The target is a TlpA family protein disulfide reductase from a Chitinophagaceae bacterium.

Target sequence: MGNPVSLADFKGKYVLLDFWASWCVPCRAENPNIVKAFRTYKDKGFTVLGVALERPDDKQLWMDAIHKDQLTWTQVSDFKFWNNDVAKLYGIAAVPQNFLIDPNGKIIEKNIKGEELEKMLTELFVN

Starting nanobody, numbered sequentially along the chain: EVQLVESGGGLVQPGGSLRLSCAASGSISITYNMAWYRQAPGKGRELVAGIDSNWVILYADSVKGRFTISRDNAKNTLYLQMNSLRPEDTAVYYCAFTILETLDTDHDQYWGQGTLVTVSS

Every structure and binding effect described here is predicted by computation, and none is measured.

The first mutant makes two substitutions in the nanobody's binding loops: V56L in CDR2 and D108Y in CDR3. V56 only grazes the target's V25, P26 and A29, while D108 forms a salt bridge with target R55 and rests against F81. The mutant ranks far worse than the starting design, which is our reference until something outranks it. It has no reliable predicted placement on the target, so there are no new contacts to read, and this pair alone cannot tell us which change is harmful.

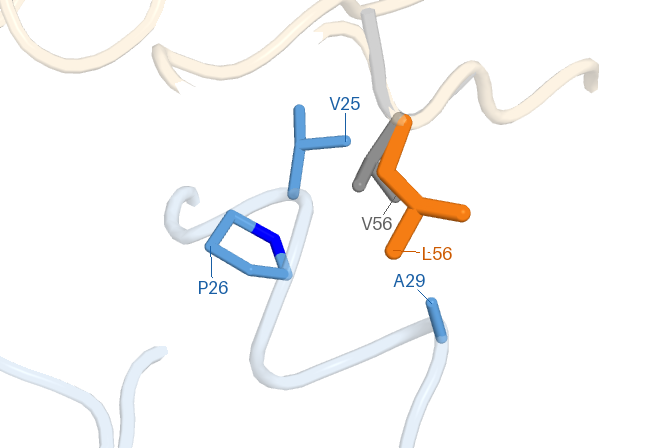
V56L overlaid on the reference pose, with the old side chain gray, the new one orange, and target V25, P26 and A29 blue. In every panel, a dashed line is a polar contact in that particular model; the text counts only contacts that most of the models share.

Next comes D108Y alone, replacing the acidic partner of target R55 with a neutral aromatic residue. This also ranks far worse, again without a trustworthy pose. Tyrosine could in principle lie against target F81, but it cannot supply a negative charge, so the lost salt bridge or the added bulk is the likely cause.

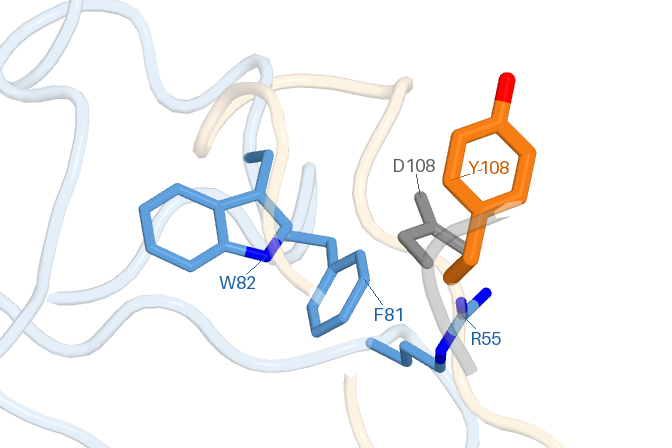
D108Y overlaid on the reference pose, beside target R55, F81 and W82.

E101R reverses a charge in CDR3, where the glutamate lies against A94 in a target loop. The ranking drops steeply, and no dependable complex emerges. Contact with an alanine does not explain a charge preference, although the longer arginine may be hard to accommodate.

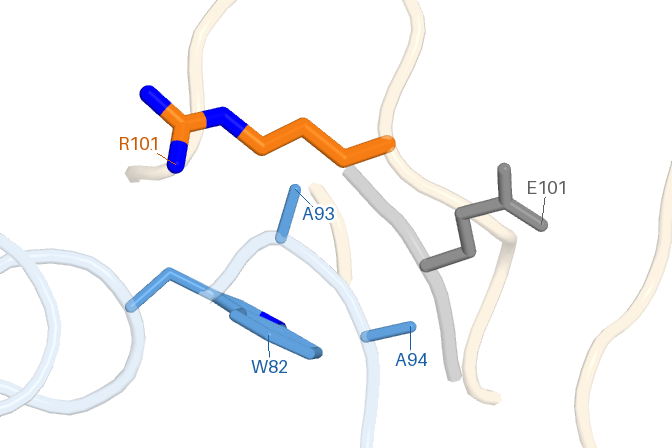
E101R placed on the reference pose, near target W82, A93 and A94.

V56T swaps a methyl group for a hydroxyl where CDR2 brushes the target's helical residues V25, P26 and A29. The mutant ranks far worse, and its placement is uncertain. This nonpolar patch may disfavor a polar group, but such light contacts hardly account for so large an effect.

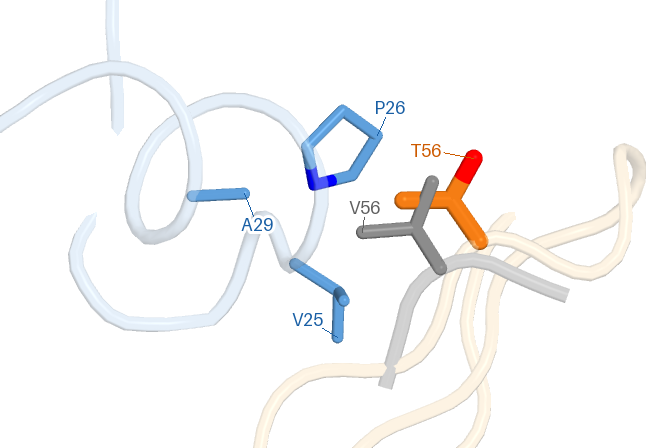
V56T beside target V25, P26 and A29.

I99L moves the branch point of a CDR3 side chain that sits against target W82. It ranks better and becomes the reference. The leucine only skims target W23 and W82, while elsewhere the nanobody's framework residue E46 gains a salt bridge with target K68. Close packing at position 99 seems dispensable, and easing it may let the nanobody settle more favorably.

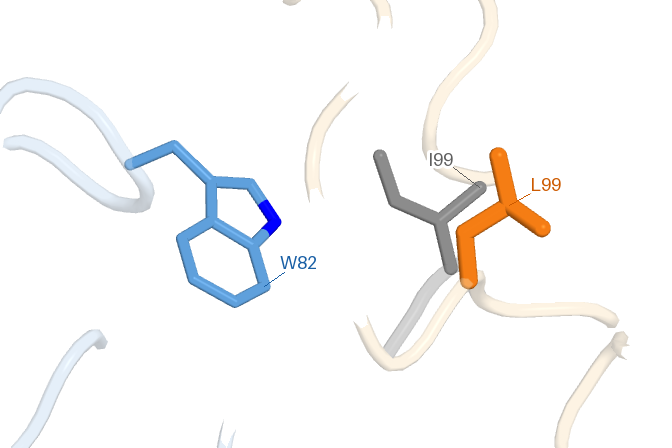
I99L next to target W82.

With L99 carried forward, the next mutant combines L58F and L100F. In CDR2, L58 contacts target R28. In CDR3, L100 nestles against target W23, C24 and P26, and its backbone hydrogen-bonds to that of V95. The pair ranks far worse. The nanobody shifts on the target: F58 still meets R28, but F100 keeps only W23. Nanobody E101 loses target A94, and nanobody T102 loses both target W82 and its backbone hydrogen bond with A93. Losses clustered in CDR3 suggest that the ring at 100 fits poorly, though the two substitutions are not tested apart.

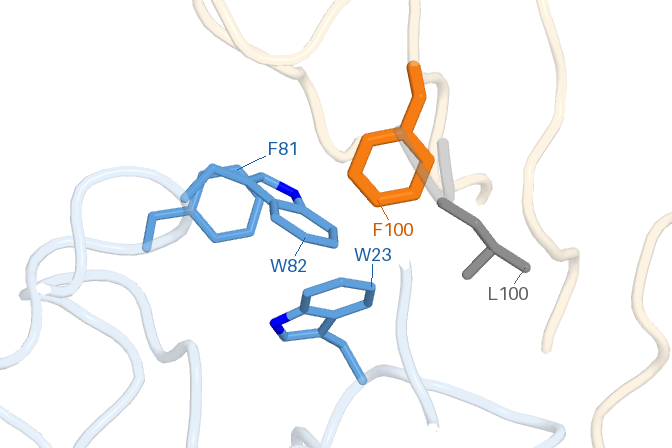
L100F with the old binder overlaid on the new pose, among target W23, F81 and W82.

E101S and T102P change neighboring CDR3 residues. In the reference, E101 touches target A94, while T102 lies against W82 and A93 and pairs its backbone with that of A93. Together they rank far worse, leaving no credible binding pose. Proline lacks an amide hydrogen and restricts the backbone, so it could disrupt that pairing, but the serine may also contribute.

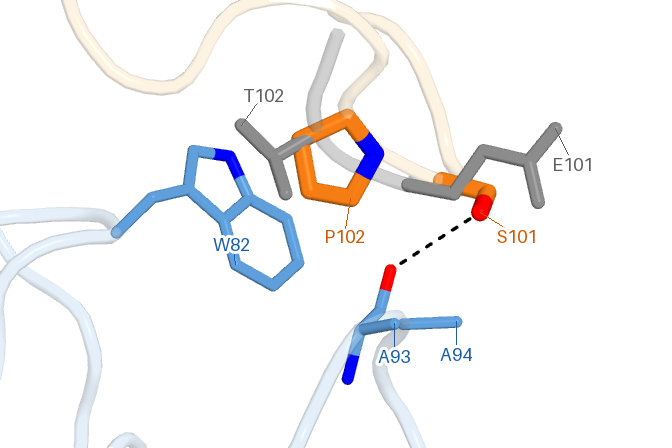
T102P and E101S alongside target W82, A93 and A94.

L100D puts an aspartate in place of the leucine that meets target W23, C24 and P26 and bonds through its backbone to V95. The result is a far worse ranking and an unresolved placement. A carboxylate is costly to pull out of water, and this largely nonpolar surface probably offers little in return.

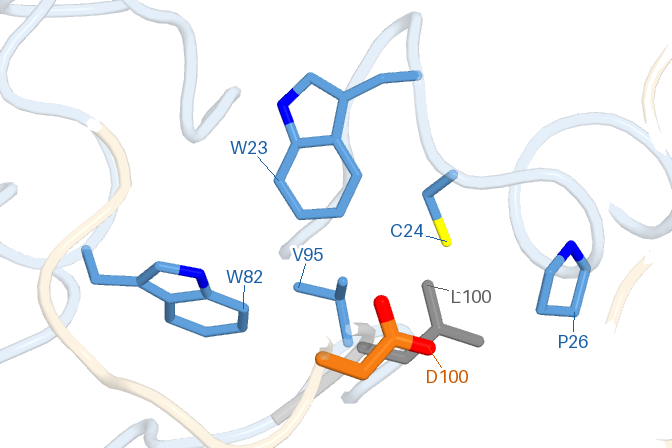
L100D overlaid on the reference pose, among target W23, C24, P26, W82 and V95.

Another mutant pairs L58Y with Q109L. L58 leans on target R28, and in the reference Q109 of CDR3 lies along target R55 and hydrogen-bonds to it. This one ranks far worse, with no complex firm enough to interpret. A leucine side chain cannot make that hydrogen bond, and tyrosine may crowd the target helix. Either could be responsible.

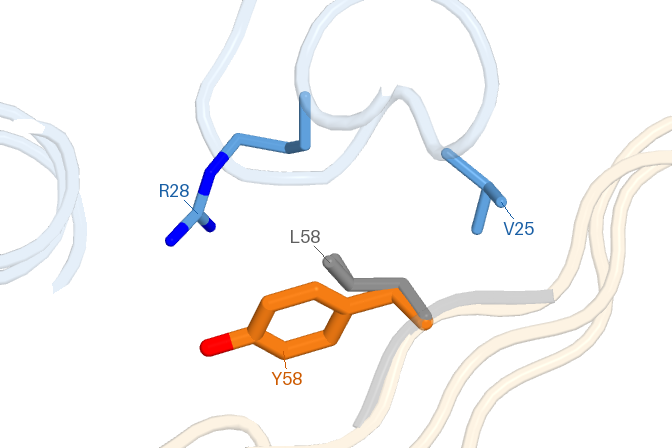
L58Y placed on the reference pose, near target V25 and R28.

L58E changes only the leucine beside target R28, bringing a negative charge near a positive one. It ranks far worse. No reliable pose supports a new salt bridge, and the likelier reading is that position 58 serves as a nonpolar contact, perhaps with the hydrocarbon stem of the arginine.

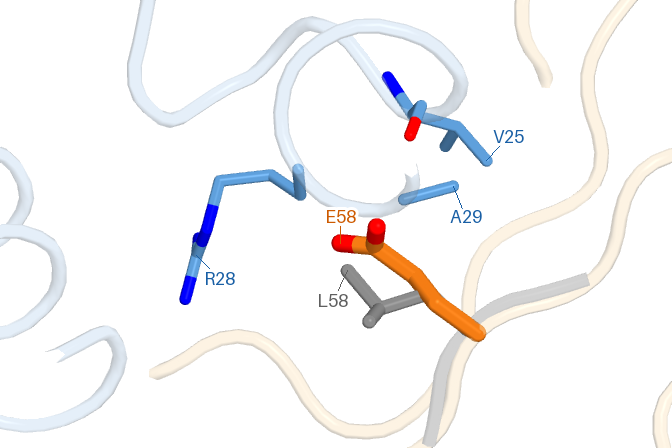
L58E overlaid on the reference pose, beside target V25, R28 and A29.

D52L replaces a CDR2 aspartate that rests on target P26 with a hydrophobic residue. The mutant falls far below the reference and cannot be placed with confidence. The contact itself does not explain this, since leucine would ordinarily suit a proline ring. Aspartate's smaller size may matter, or its polarity may help shape CDR2.

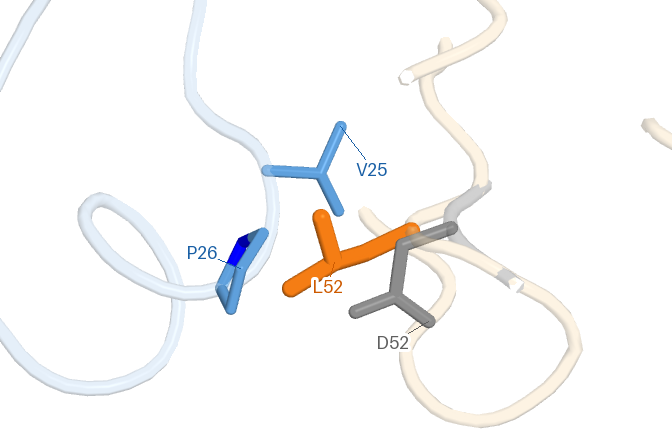
D52L placed on the reference pose, next to target V25 and P26.

L58R turns the leucine touching target R28 into a long, positive side chain. Its ranking is far worse and its pose uncertain. Repulsion from R28 is possible, but because glutamate also fares badly, losing a compact nonpolar side chain is the simpler explanation for both.

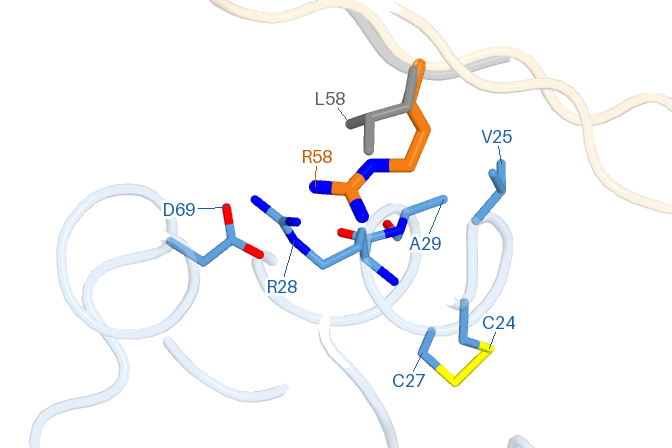
L58R overlaid on the reference pose, with target C24, V25, C27, R28, A29 and D69.

G50D and L99S arrive together. G50 in CDR2 makes only glancing contact with target V25, as L99 does with W23 and W82. The combination ranks far worse and yields no convincing complex. There may be no room for a charged side chain at 50, or a hydroxyl may be unwelcome near the tryptophans. This mutant cannot separate the two.

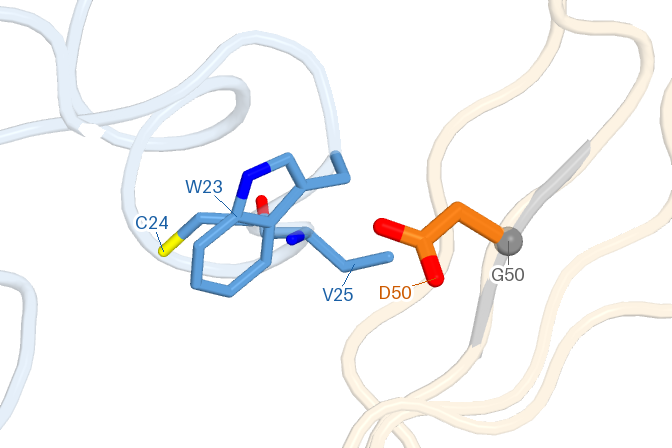
G50D placed on the reference pose, near target W23, C24 and V25.

The next pair is N33H and E101L. N33 in CDR1 hydrogen-bonds to the backbone of target W23 and V25 and also presses against V25, while E101 contacts A94. The mutant ranks far worse, with its position on the target in doubt. A rigid histidine ring may miss the amide's hydrogen-bond geometry, though every mutant that replaces E101 has also fared badly.

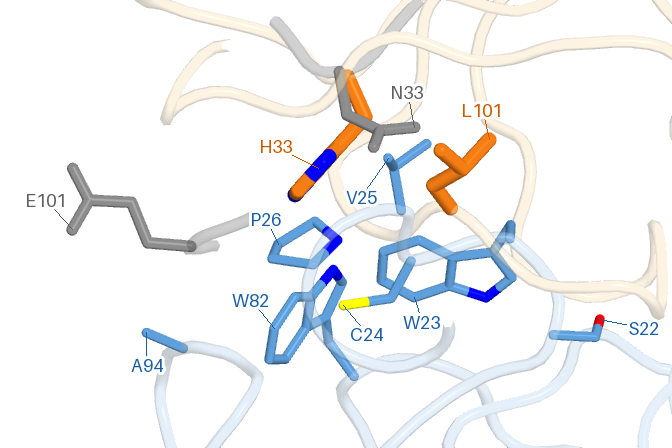
N33H and E101L overlaid on the reference pose, with target W23, V25, P26, W82 and A94.

N33Q and L99A lengthen the residue that bonds to the backbone of target W23 and V25, and shorten the one that skims W23 and W82. This mutant ranks better, and both substitutions pass into the new reference. Q33 keeps the hydrogen bonds and the contact with V25, and A99 remains in faint contact with the tryptophans. Glutamine preserves the amide, which probably explains why it fits. The unchanged contacts do not explain the gain, however, and neither substitution can take the credit alone.

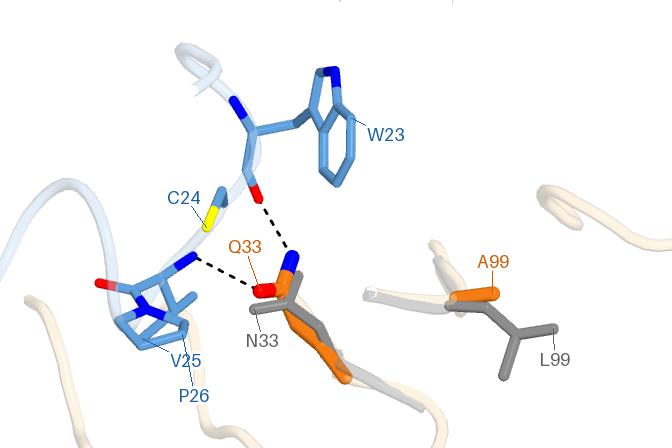
N33Q and L99A with target W23, C24, V25 and P26.

On that background come L58V and T102R. L58 touches target R28, and T102 sits against W82 and A93 with a backbone hydrogen bond to A93. The ranking improves, making this the reference. V58 now contacts target V25 and A29 as well as R28, and R102 retains the threonine's contacts, backbone bond included. Nanobody L100, meanwhile, loses touch with target W23. The compact valine may fit more closely against the helix, and arginine, unlike proline, leaves the backbone free to pair. Their separate contributions are unknown.

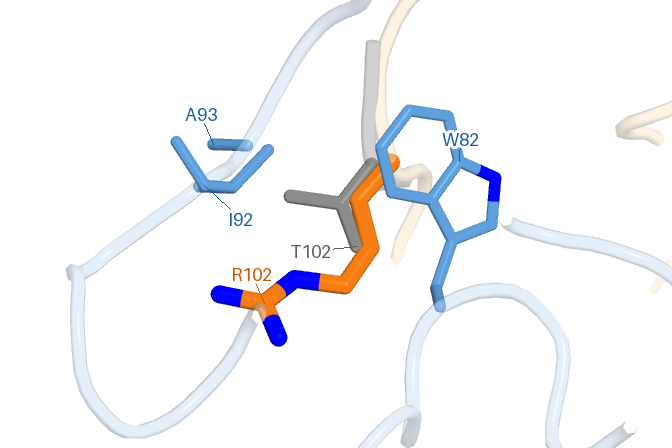
T102R beside target W82, I92 and A93.

D52F puts an aromatic ring where the CDR2 aspartate meets target P26. It ranks far worse, and no reliable pose is found. Rings often stack well on proline, but both phenylalanine and leucine do poorly here, suggesting that the position needs something small, polar or both.

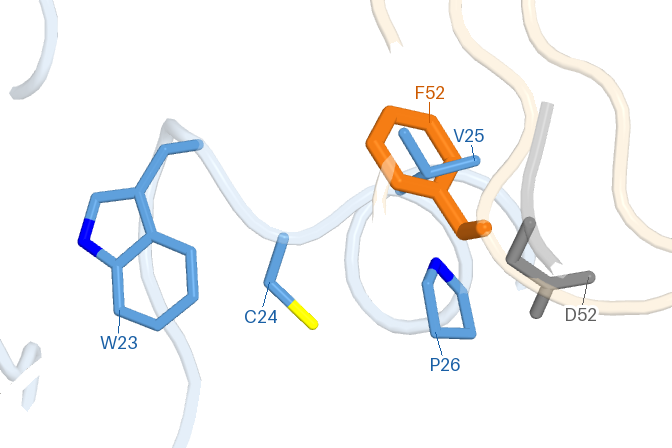
D52F overlaid on the reference pose, near target W23, C24, V25 and P26.

The best design overall carries N33Q, L58V, I99A (by way of leucine) and T102R. It ranks far better than the starting nanobody, and its interface is predicted with confidence.

Final nanobody: EVQLVESGGGLVQPGGSLRLSCAASGSISITYQMAWYRQAPGKGRELVAGIDSNWVIVYADSVKGRFTISRDNAKNTLYLQMNSLRPEDTAVYYCAFTALERLDTDHDQYWGQGTLVTVSS

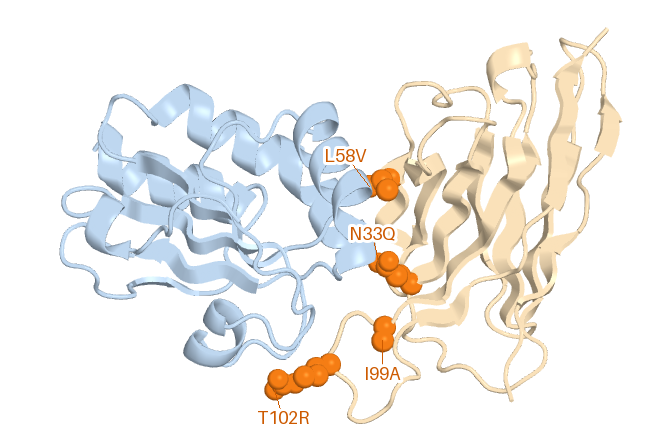
The final complex, with the target pale blue, the nanobody pale orange, and side chains that differ from the start as orange spheres.

The predictions favor a binder that holds both the target's W23 to A29 stretch and the loops nearby. Along that stretch, they favor an amide at nanobody position 33 to hydrogen-bond with the target backbone, aspartate at 52 against P26, and compact nonpolar residues at 56 and 58, both valine in the best design.

In CDR3, they favor leucine at 100 against target C24 and P26, glutamate at 101 beside A94, and a backbone at 100 and 102 that can pair with target V95 and A93. Position 102 accommodates threonine or arginine, and alanine is enough at 99. Polar contacts complete the modelled interface: nanobody D108 and Q109 engage target R55, and E46 pairs with target K68. Nanobody Y37 and T98 rest on target L61 and W23, respectively, though like E46 they are never varied.

The single substitutions argue against charge at 58 or 100, larger hydrophobic residues at 52, threonine at 56, arginine at 101 and tyrosine at 108. Aromatic rings at 58 or 100, proline at 102 and aspartate at 50 are also suspect, but appear only in double mutants. The gains in predicted binding come from mutants that keep the backbone hydrogen bonds and the salt bridge to R55 while adjusting the side chains around them.